# Shaping a minibinder for a DUF3791 protein

The target is a bacterial DUF3791 domain-containing protein, and the sequence here may be just one domain of it.

Target sequence: MKCWSEEQKALTRTIIRNVDIVAFSFSLTGINKGCTLDHLDGRFGYIKLEDALSDCFRVYEYEHDSLQATYETLELLIEDGWKVST

The starting minibinder has 73 residues in three helices: SFFKMFRRLSRRKQRMLDRIFAKFLPEHQRIVRAWRRALKSGRDYEAVVAKGNKIMDAHNRRMNAEVMAVINQ

This is the structural model for those sequences.
Amino acid sequence: MKCWSEEQKALTRTIIRNVDIVAFSFSLTGINKGCTLDHLDGRFGYIKLEDALSDCFRVYEYEHDSLQATYETLELLIEDGWKVST
Amino acid sequence: SFFKMFRRLSRRKQRMLDRIFAKFLPEHQRIVRAWRRALKSGRDYEAVVAKGNKIMDAHNRRMNAEVMAVINQ
């Protein structure tokens, strides 16, 4: 079974747990929906700042903002195949 | 993405952006700490989220304006 490397998983933990200023606050387009995420299967999503702060791990589809998945913990989000976009 | 764009910037612009992010980081961390405490209180969730978003949006707009000024040089 494919998975992200341990280094990619560690980076994902760090960025989301610390609510990284670049990931959650900066936007080239003027709109930052949250920290963007890539899935192993090619899906593209994001987690909102307020959800990261609340330990509410909801992933939205990027283009249409539809709820894709909800996880009880950050570890479950990572285990299901998501990582932060870099 | 920002990361890919950042890597293509000159070293001078990369340093300028790093200084801007460092300048705004203390305020960002202060907002995050206060918002996280309010969210964990479990009271008035919708109001806490709305207030936190308003405060963070204002912070983000100020930071992003400085970052974009460097990028557009």
């Amino acid at each position: 079974m494919k998975c992200w490397s341990e280094e990619q998983k560690a980076l994902t933990r760090t960025i989301i747990r610390n609510v990284d200023i670049v990931a959650f606050s900066f936007s080239l387009t003027g709109i930052n929906k949250g920290c963007t995420l890539d899935h192993l299967d090619g899906r593209f999503g994001y987690i909102k700042l307020e959800d990261a702060l609340s330990d509410c791990f909801r992933v939205y589809e990027y283009e249409h903002d539809s709820l894709q998945a909800t996880y009880e913990t950050l570890e479950l989000l990572i285990e299901d195949g998501w990582k932060v976009s870099t | 993405s920002f990361f890919k764009m950042f890597r293509r910037l000159s070293r001078r612009k990369q340093r300028m952006l790093d200084r801007i992010f460092a300048k705004f980081l203390p305020e960002h961390q202060r907002i995050v700490r206060a918002w996280r405490r309010a969210l964990k209180s479990g009271r008035d969730y919708e109001a806490v989220v709305a207030k936190g978003n308003k405060i963070m949006d204002a912070h983000n707009r100020r930071m992003n304006a400085e970052v974009m000024a460097v990028i557009n040089q």

The site spans two stretches of the target. One presents the nonpolar Val19, Ile21, Val22, Phe26 and Leu28, along with Ser25. The other sets Leu49 and Leu53 among the acidic Glu50, Asp51 and Asp55.

All structures and binding changes here are computed rather than measured. Each design is compared with its parent, the best design so far.

## The acidic stretch and the outer contacts

Say we engineer Tyr45Arg and Met56Gln into the binder. Gain, loss, or no real change in predicted binding?

Prediction: Gain. Both mutations are carried forward.

On binder helix 3, Tyr45 only grazes the target, whereas Arg45 forms a salt bridge with target Asp51 and a hydrogen bond to Ser54, despite the like charge of target Arg58 nearby. Binder residue 56 rests against target Leu49 before and after. The new charge pair is a plausible cause, though this design cannot separate the mutations.

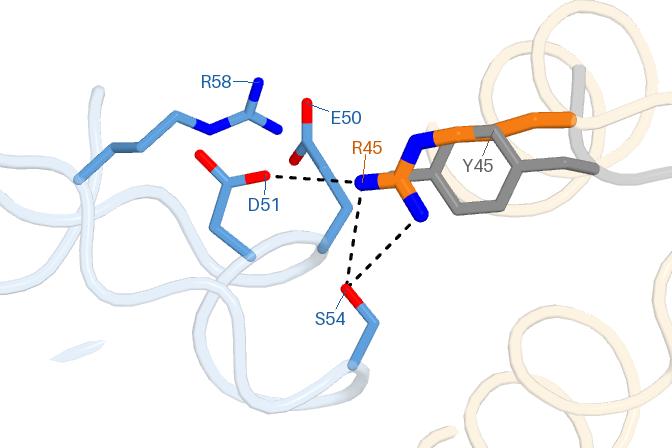
Tyr45Arg with target Glu50, Asp51, Ser54 and Arg58, showing the old side chain in gray, the new in orange and target residues in blue. Throughout, dashed lines are the polar contacts of just the one model drawn; only those that persist from model to model count as bonds in the text.

Does Arg45Asn weaken the modelled interaction between the binder and the target?

Prediction: Yes, it weakens it greatly. The parent keeps Arg45.

Short, neutral asparagine loses the links to target Asp51 and Ser54 and finds no stable partner. Binder Val32 also leaves target Val19, and binder Leu39 leaves target Glu50 and Leu53. This suggests that arginine's reach and charge help seat the neighboring helix too.

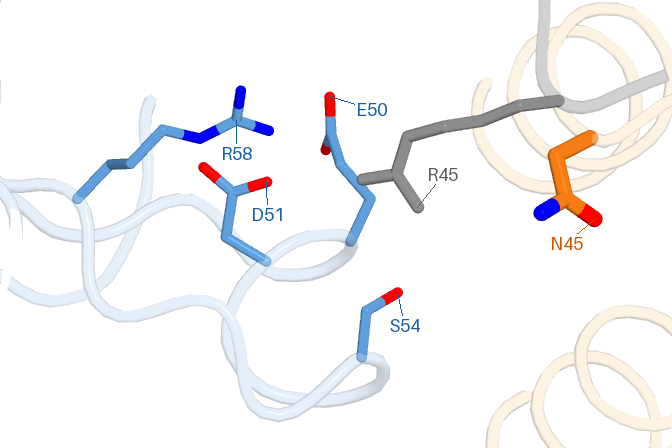
Arg45Asn beside target Glu50, Asp51, Ser54 and Arg58.

Is predicted binding preserved, improved, or reduced following Arg36Lys?

Prediction: Preserved. The parent stays as it is.

Arg36, on binder helix 2, lies against target Leu53 and hydrogen-bonds to its backbone. Lysine hardly reaches that residue, and the salt bridge from binder Lys40 to target Asp55 also disappears. These contacts appear dispensable, at least with another long, positive side chain at position 36.

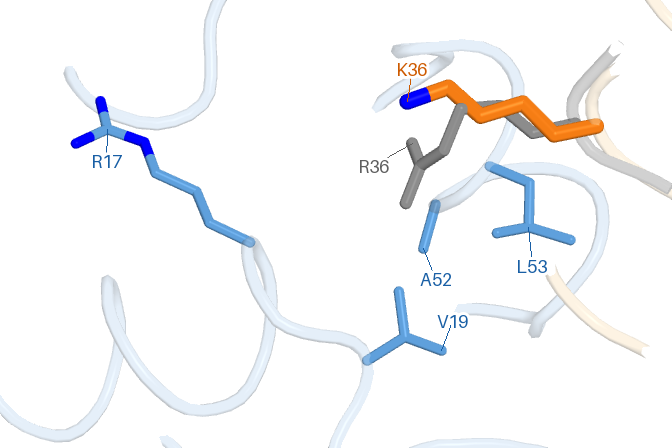
Arg36Lys with target Arg17, Val19, Ala52 and Leu53.

Imagine a design that differs from the parent only by Met68Val. How would its predicted affinity compare?

Prediction: Roughly unchanged. The mutation is not kept.

Near the end of binder helix 3, Met68 touches target Phe26 and Leu28, while the shorter valine only brushes Leu28. Binder Arg36 and Lys40 lose contacts too, but binder Asn64 gains a hydrogen bond to the backbone of target Ser27, which may compensate.

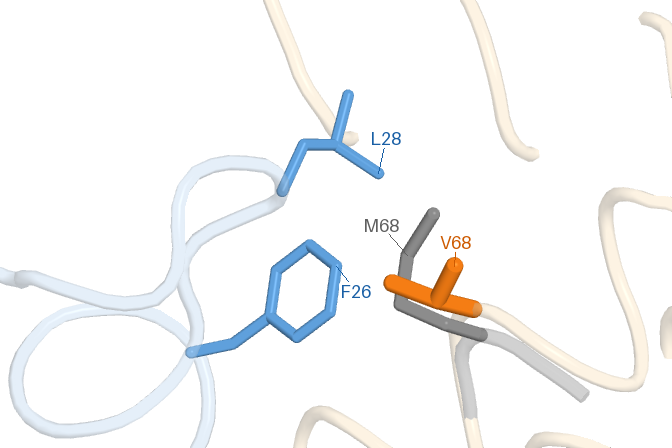
Met68Val near target Phe26 and Leu28.

## Along binder helix 2

What do Val32Met and Arg36Phe together do to computed affinity?

Prediction: They reduce it sharply. Neither is kept.

In the parent, binder Val32 meets target Val19 and binder Arg36 meets target Leu53. The new design cannot be placed reliably on the target, so its contacts are unknown. Crowding by methionine or by the rigid ring is possible, but neither mutation can be singled out.

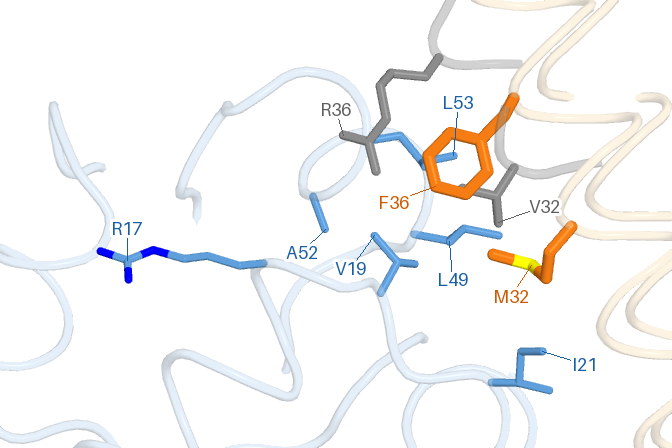
Val32Met and Arg36Phe with target Arg17, Val19, Ile21, Leu49 and Leu53.

Do Leu39Asn and Gln56Thr reduce how well the binder is expected to hold onto the target?

Prediction: No, the hold is about the same. The parent stands.

Binder Leu39 nestles against target Glu50 and Leu53. Asparagine instead hydrogen-bonds to target Ser54 and the Leu53 backbone, while binder Thr56 maintains the contact with target Leu49. With other polar contacts shifting as well, the exchange of packing for hydrogen bonds seems roughly even.

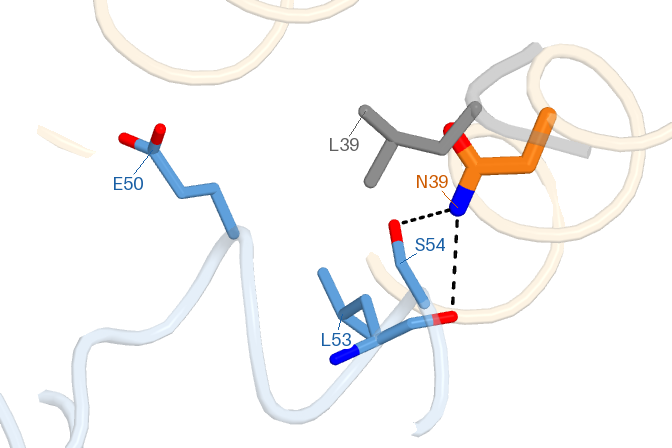
Leu39Asn beside target Glu50, Leu53 and Ser54.

Say we put Phe24Met into the binder. Gain, loss, or no real change in modelled binding?

Prediction: Loss. The binder keeps Phe24.

Both side chains only skim target Ile21. Binder Arg36 loses its packing against target Leu53, but earlier designs tolerate that, so the contacts do not explain the result. The ring may support the binder's own fold.

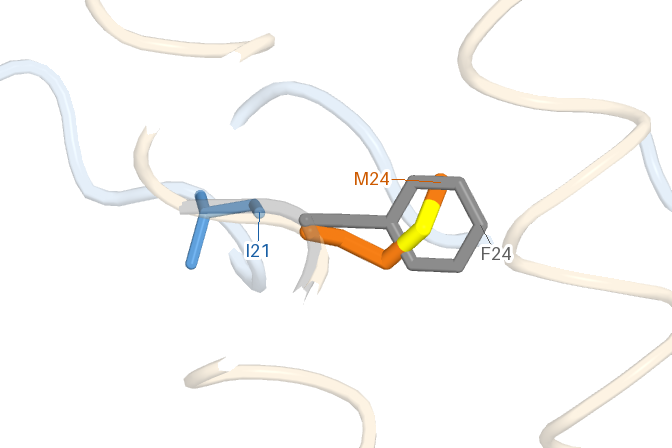
Binder mutation Phe24Met near target Ile21.

Does His28Tyr weaken the predicted interaction?

Prediction: No, the interaction tightens. This design becomes the parent.

Binder His28 hydrogen-bonds to the backbone of target Val19 and leans on Ile21. Tyrosine does both and adds packing against target Val19 and Asp20. Its larger ring probably covers this surface better while still offering a hydrogen-bonding group.

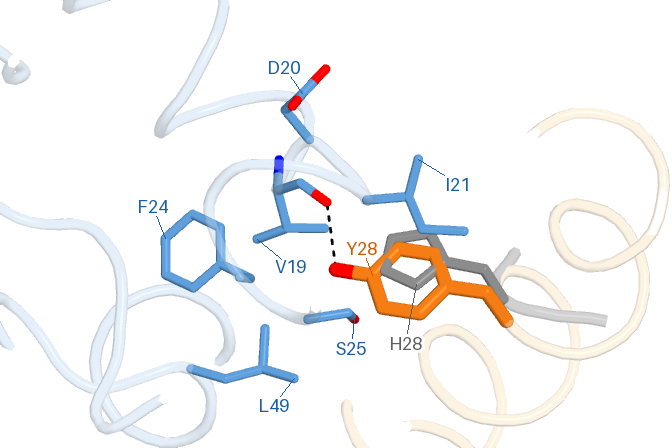
His28Tyr among target Val19, Asp20, Ile21 and their neighbors.

Is computed binding preserved, improved, or reduced following Leu25Phe and Tyr28Phe?

Prediction: Reduced. Both mutations are dropped.

Binder residue 25 contacts target Ile21 either way. Binder Phe28 still meets target Val19 and Ile21, but it loses the backbone hydrogen bond and the contact with target Asp20. The missing hydroxyl is a reasonable suspect, although extra bulk at position 25 could contribute.

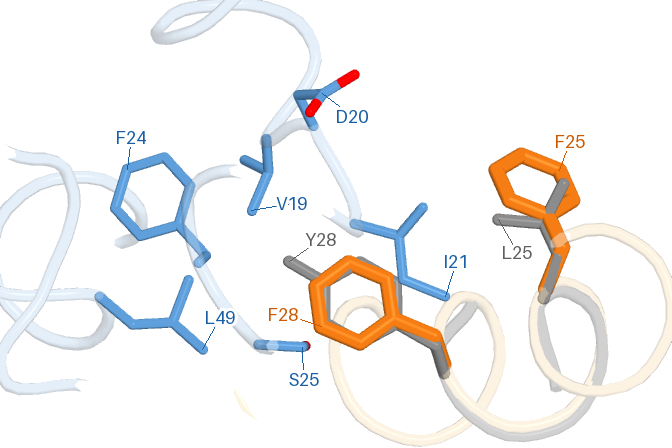
Leu25Phe and Tyr28Phe with target Val19, Asp20, Ile21 and nearby residues.

## Around target Ile21 and Phe26

Imagine the parent with only Met63Phe added. How would its expected affinity compare?

Prediction: Comparable affinity. Met63 stays.

From binder helix 3, either side chain covers target Ile21, Ser25 and Phe26. Other contacts shuffle: binder Ile71 reaches target Phe26, for example, while binder Phe21 leaves target Val22. The patch seems to accept a flexible nonpolar chain and a ring about equally.

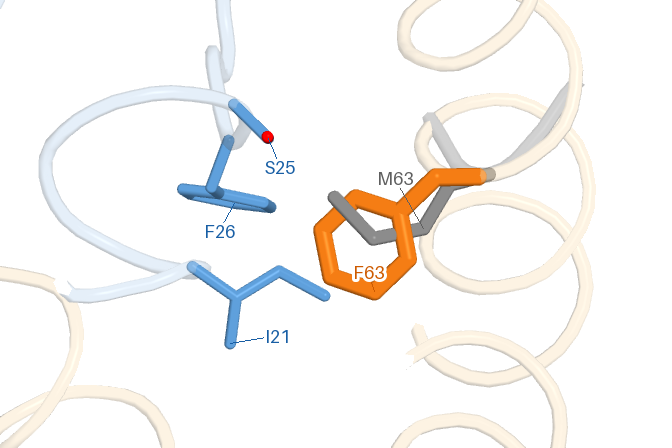
Met63Phe against target Ile21, Ser25 and Phe26.

What do Phe21Lys and Lys40Ala do to predicted affinity?

Prediction: They leave it essentially alone. Neither is adopted.

On binder helix 2, Phe21 touches target Val22, and lysine lies along both Ile21 and Val22, presumably using its hydrocarbon stem. Binder Ala40 gives up the salt bridge to target Asp55, which again looks dispensable. New packing of binder Phe6 against target Phe26 and Leu28 may offset any cost.

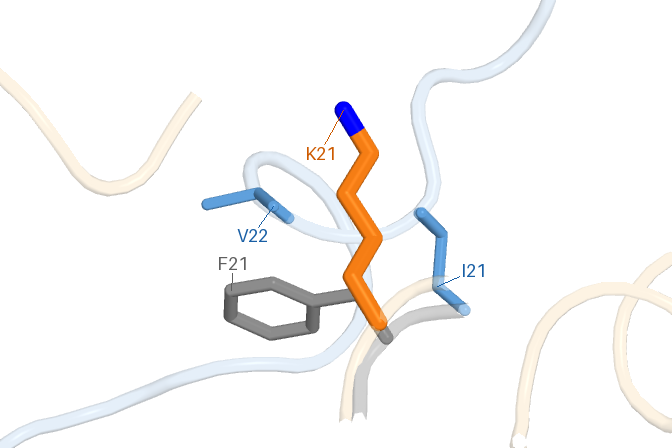
Phe21Lys beside target Ile21 and Val22.

Do Tyr28Ile and Leu39Ser loosen the binder's modelled hold on the target?

Prediction: Yes, the hold is greatly reduced. The parent is unchanged.

No trustworthy bound arrangement emerges, so we can only reason from the parent. Isoleucine's side chain cannot supply binder Tyr28's hydrogen bond to target Val19, and serine offers far less surface than binder Leu39 to target Glu50 and Leu53. Either mutation, or both, may be responsible.

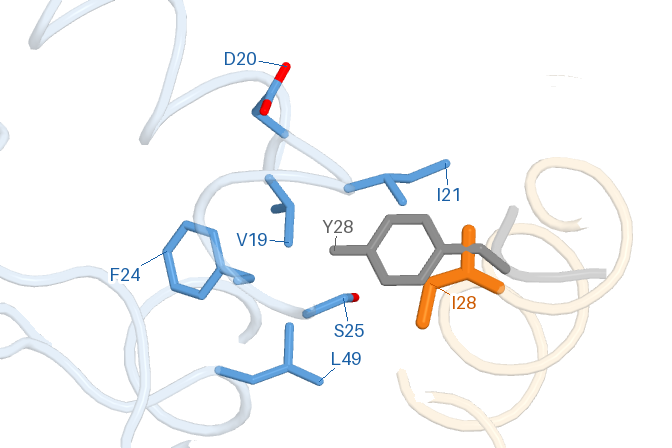
Tyr28Ile with target Val19, Asp20, Ile21 and surrounding residues.

## Binder helix 3 and its neighbors

Say we introduce Gln56Leu. Gain, loss, or no real change in computed binding?

Prediction: No real change. Gln56 remains.

In this parent, binder Gln56 hydrogen-bonds to target Ser25 and the backbone of target Phe24, besides touching Leu49. Leucine retains only the packing. Methionine, glutamine, threonine and leucine all reach target Leu49, and the hydrogen bonds seem to add little net benefit.

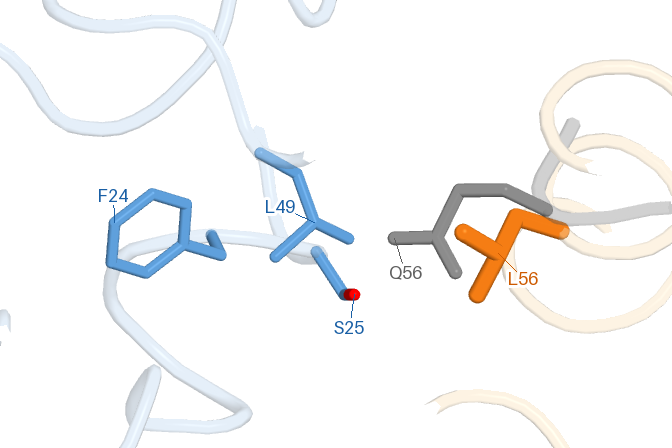
Gln56Leu near target Phe24, Ser25 and Leu49.

Do His59Phe and Val67Ala weaken the expected interaction?

Prediction: No, it tightens. Both mutations enter the parent.

Binder His59 makes only glancing contact with target Ile21 and Ser25, whereas phenylalanine settles against the nonpolar Ile21. The smaller Ala67 still touches target Phe26, which binder Phe21 and Ile71 now reach too, and binder Asn64 gains a hydrogen bond to the target Ser27 backbone. Better nonpolar coverage and a closer fit may both help, but their shares are unknown.

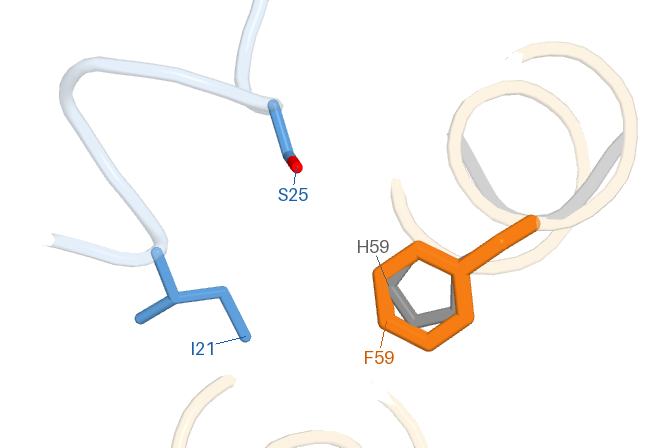
His59Phe beside target Ile21 and Ser25.

Is modelled binding preserved, improved, or reduced following Leu39Phe and Ile71Leu?

Prediction: Preserved. Neither mutation is carried forward.

Binder Phe39 keeps leucine's contacts with target Glu50 and Leu53 and extends to Ser54. At the end of binder helix 3, Leu71 trades isoleucine's packing against target Phe26 for a faint touch on Phe26 and Leu28. The effects may cancel, or both may be small.

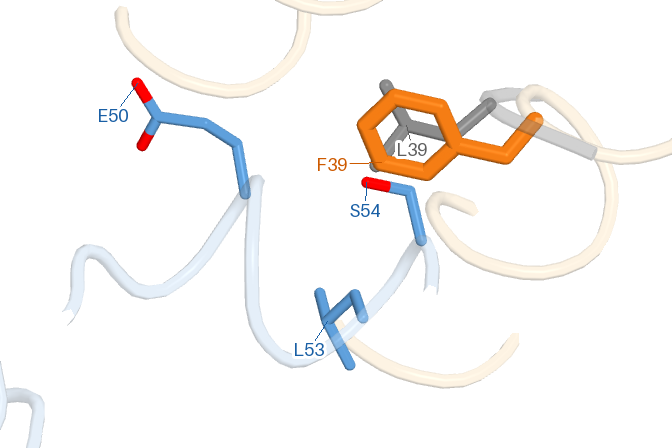
Leu39Phe with target Glu50, Leu53 and Ser54.

Imagine a design that differs from the parent by Asn60Glu and Asn64Arg. How would its computed affinity compare?

Prediction: Roughly unchanged. Both asparagines stay.

Binder residue 60 still rests on target Ser25, but its hydrogen bond moves from Ser25 to target Asn32. Binder Asn64 bonds to the target backbone at Ser25 and Ser27; arginine bonds at Ser27 and Leu28, keeps the Phe26 contact and reaches Gly30. A few contacts lapse elsewhere. This target loop appears to accommodate different polar partners.

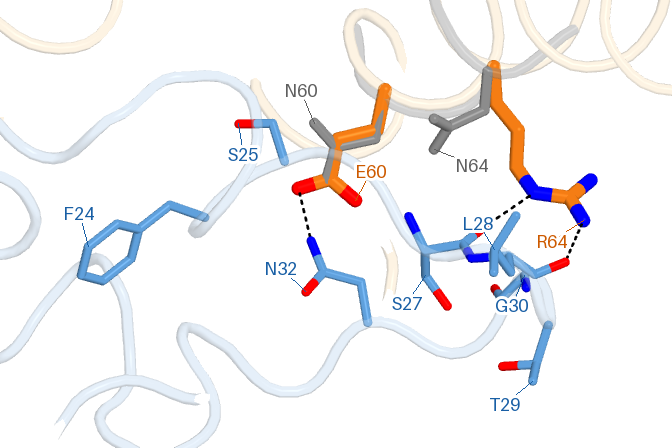
Asn60Glu and Asn64Arg along target Ser25, Ser27, Leu28, Gly30 and Asn32.

## The whole interface

The best design overall carries His28Tyr, Tyr45Arg, Met56Gln, His59Phe and Val67Ala. It is predicted to bind far better than the starting design, and its interface is modelled with confidence.

Final sequence: SFFKMFRRLSRRKQRMLDRIFAKFLPEYQRIVRAWRRALKSGRDREAVVAKGNKIQDAFNRRMNAEAMAVINQ

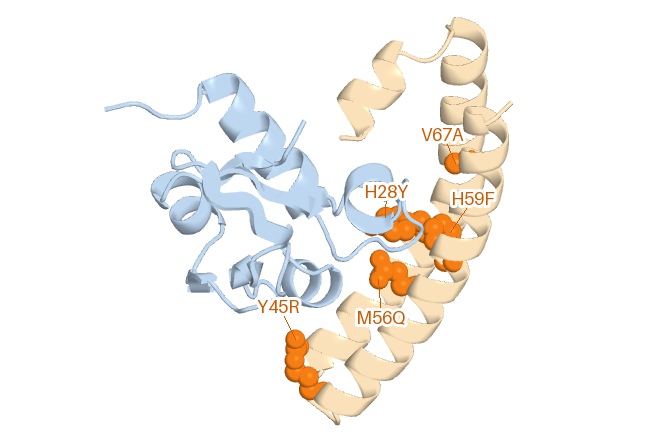
The final complex, with the target in pale blue, the binder in pale orange and side chains that differ from the start as orange spheres.

The predictions most clearly favor two binder residues. Position 45 wants a long, positive side chain, with arginine reaching target Asp51 and Ser54. Position 28 wants a ring that can hydrogen-bond, with tyrosine meeting the target Val19 backbone and covering Asp20 and Ile21.

They also favor nonpolar cover for target Ile21 and Phe26, supplied by binder Phe59 and Ala67 as a pair and by methionine or phenylalanine at 63. Binder Phe2 lies on target Val22 and Phe26, and binder Trp35 on target Leu49, Glu50 and Leu53, but neither is tested by mutation. Binder positions 21, 40, 56, 60, 64, 68 and 71 tolerate the substitutions tried.

The predictions argue against a short, neutral residue such as asparagine at binder position 45, and against methionine in place of binder Phe24. They also disfavor Val32Met with Arg36Phe, and both mutation pairs that remove the hydrogen-bonding group from binder position 28.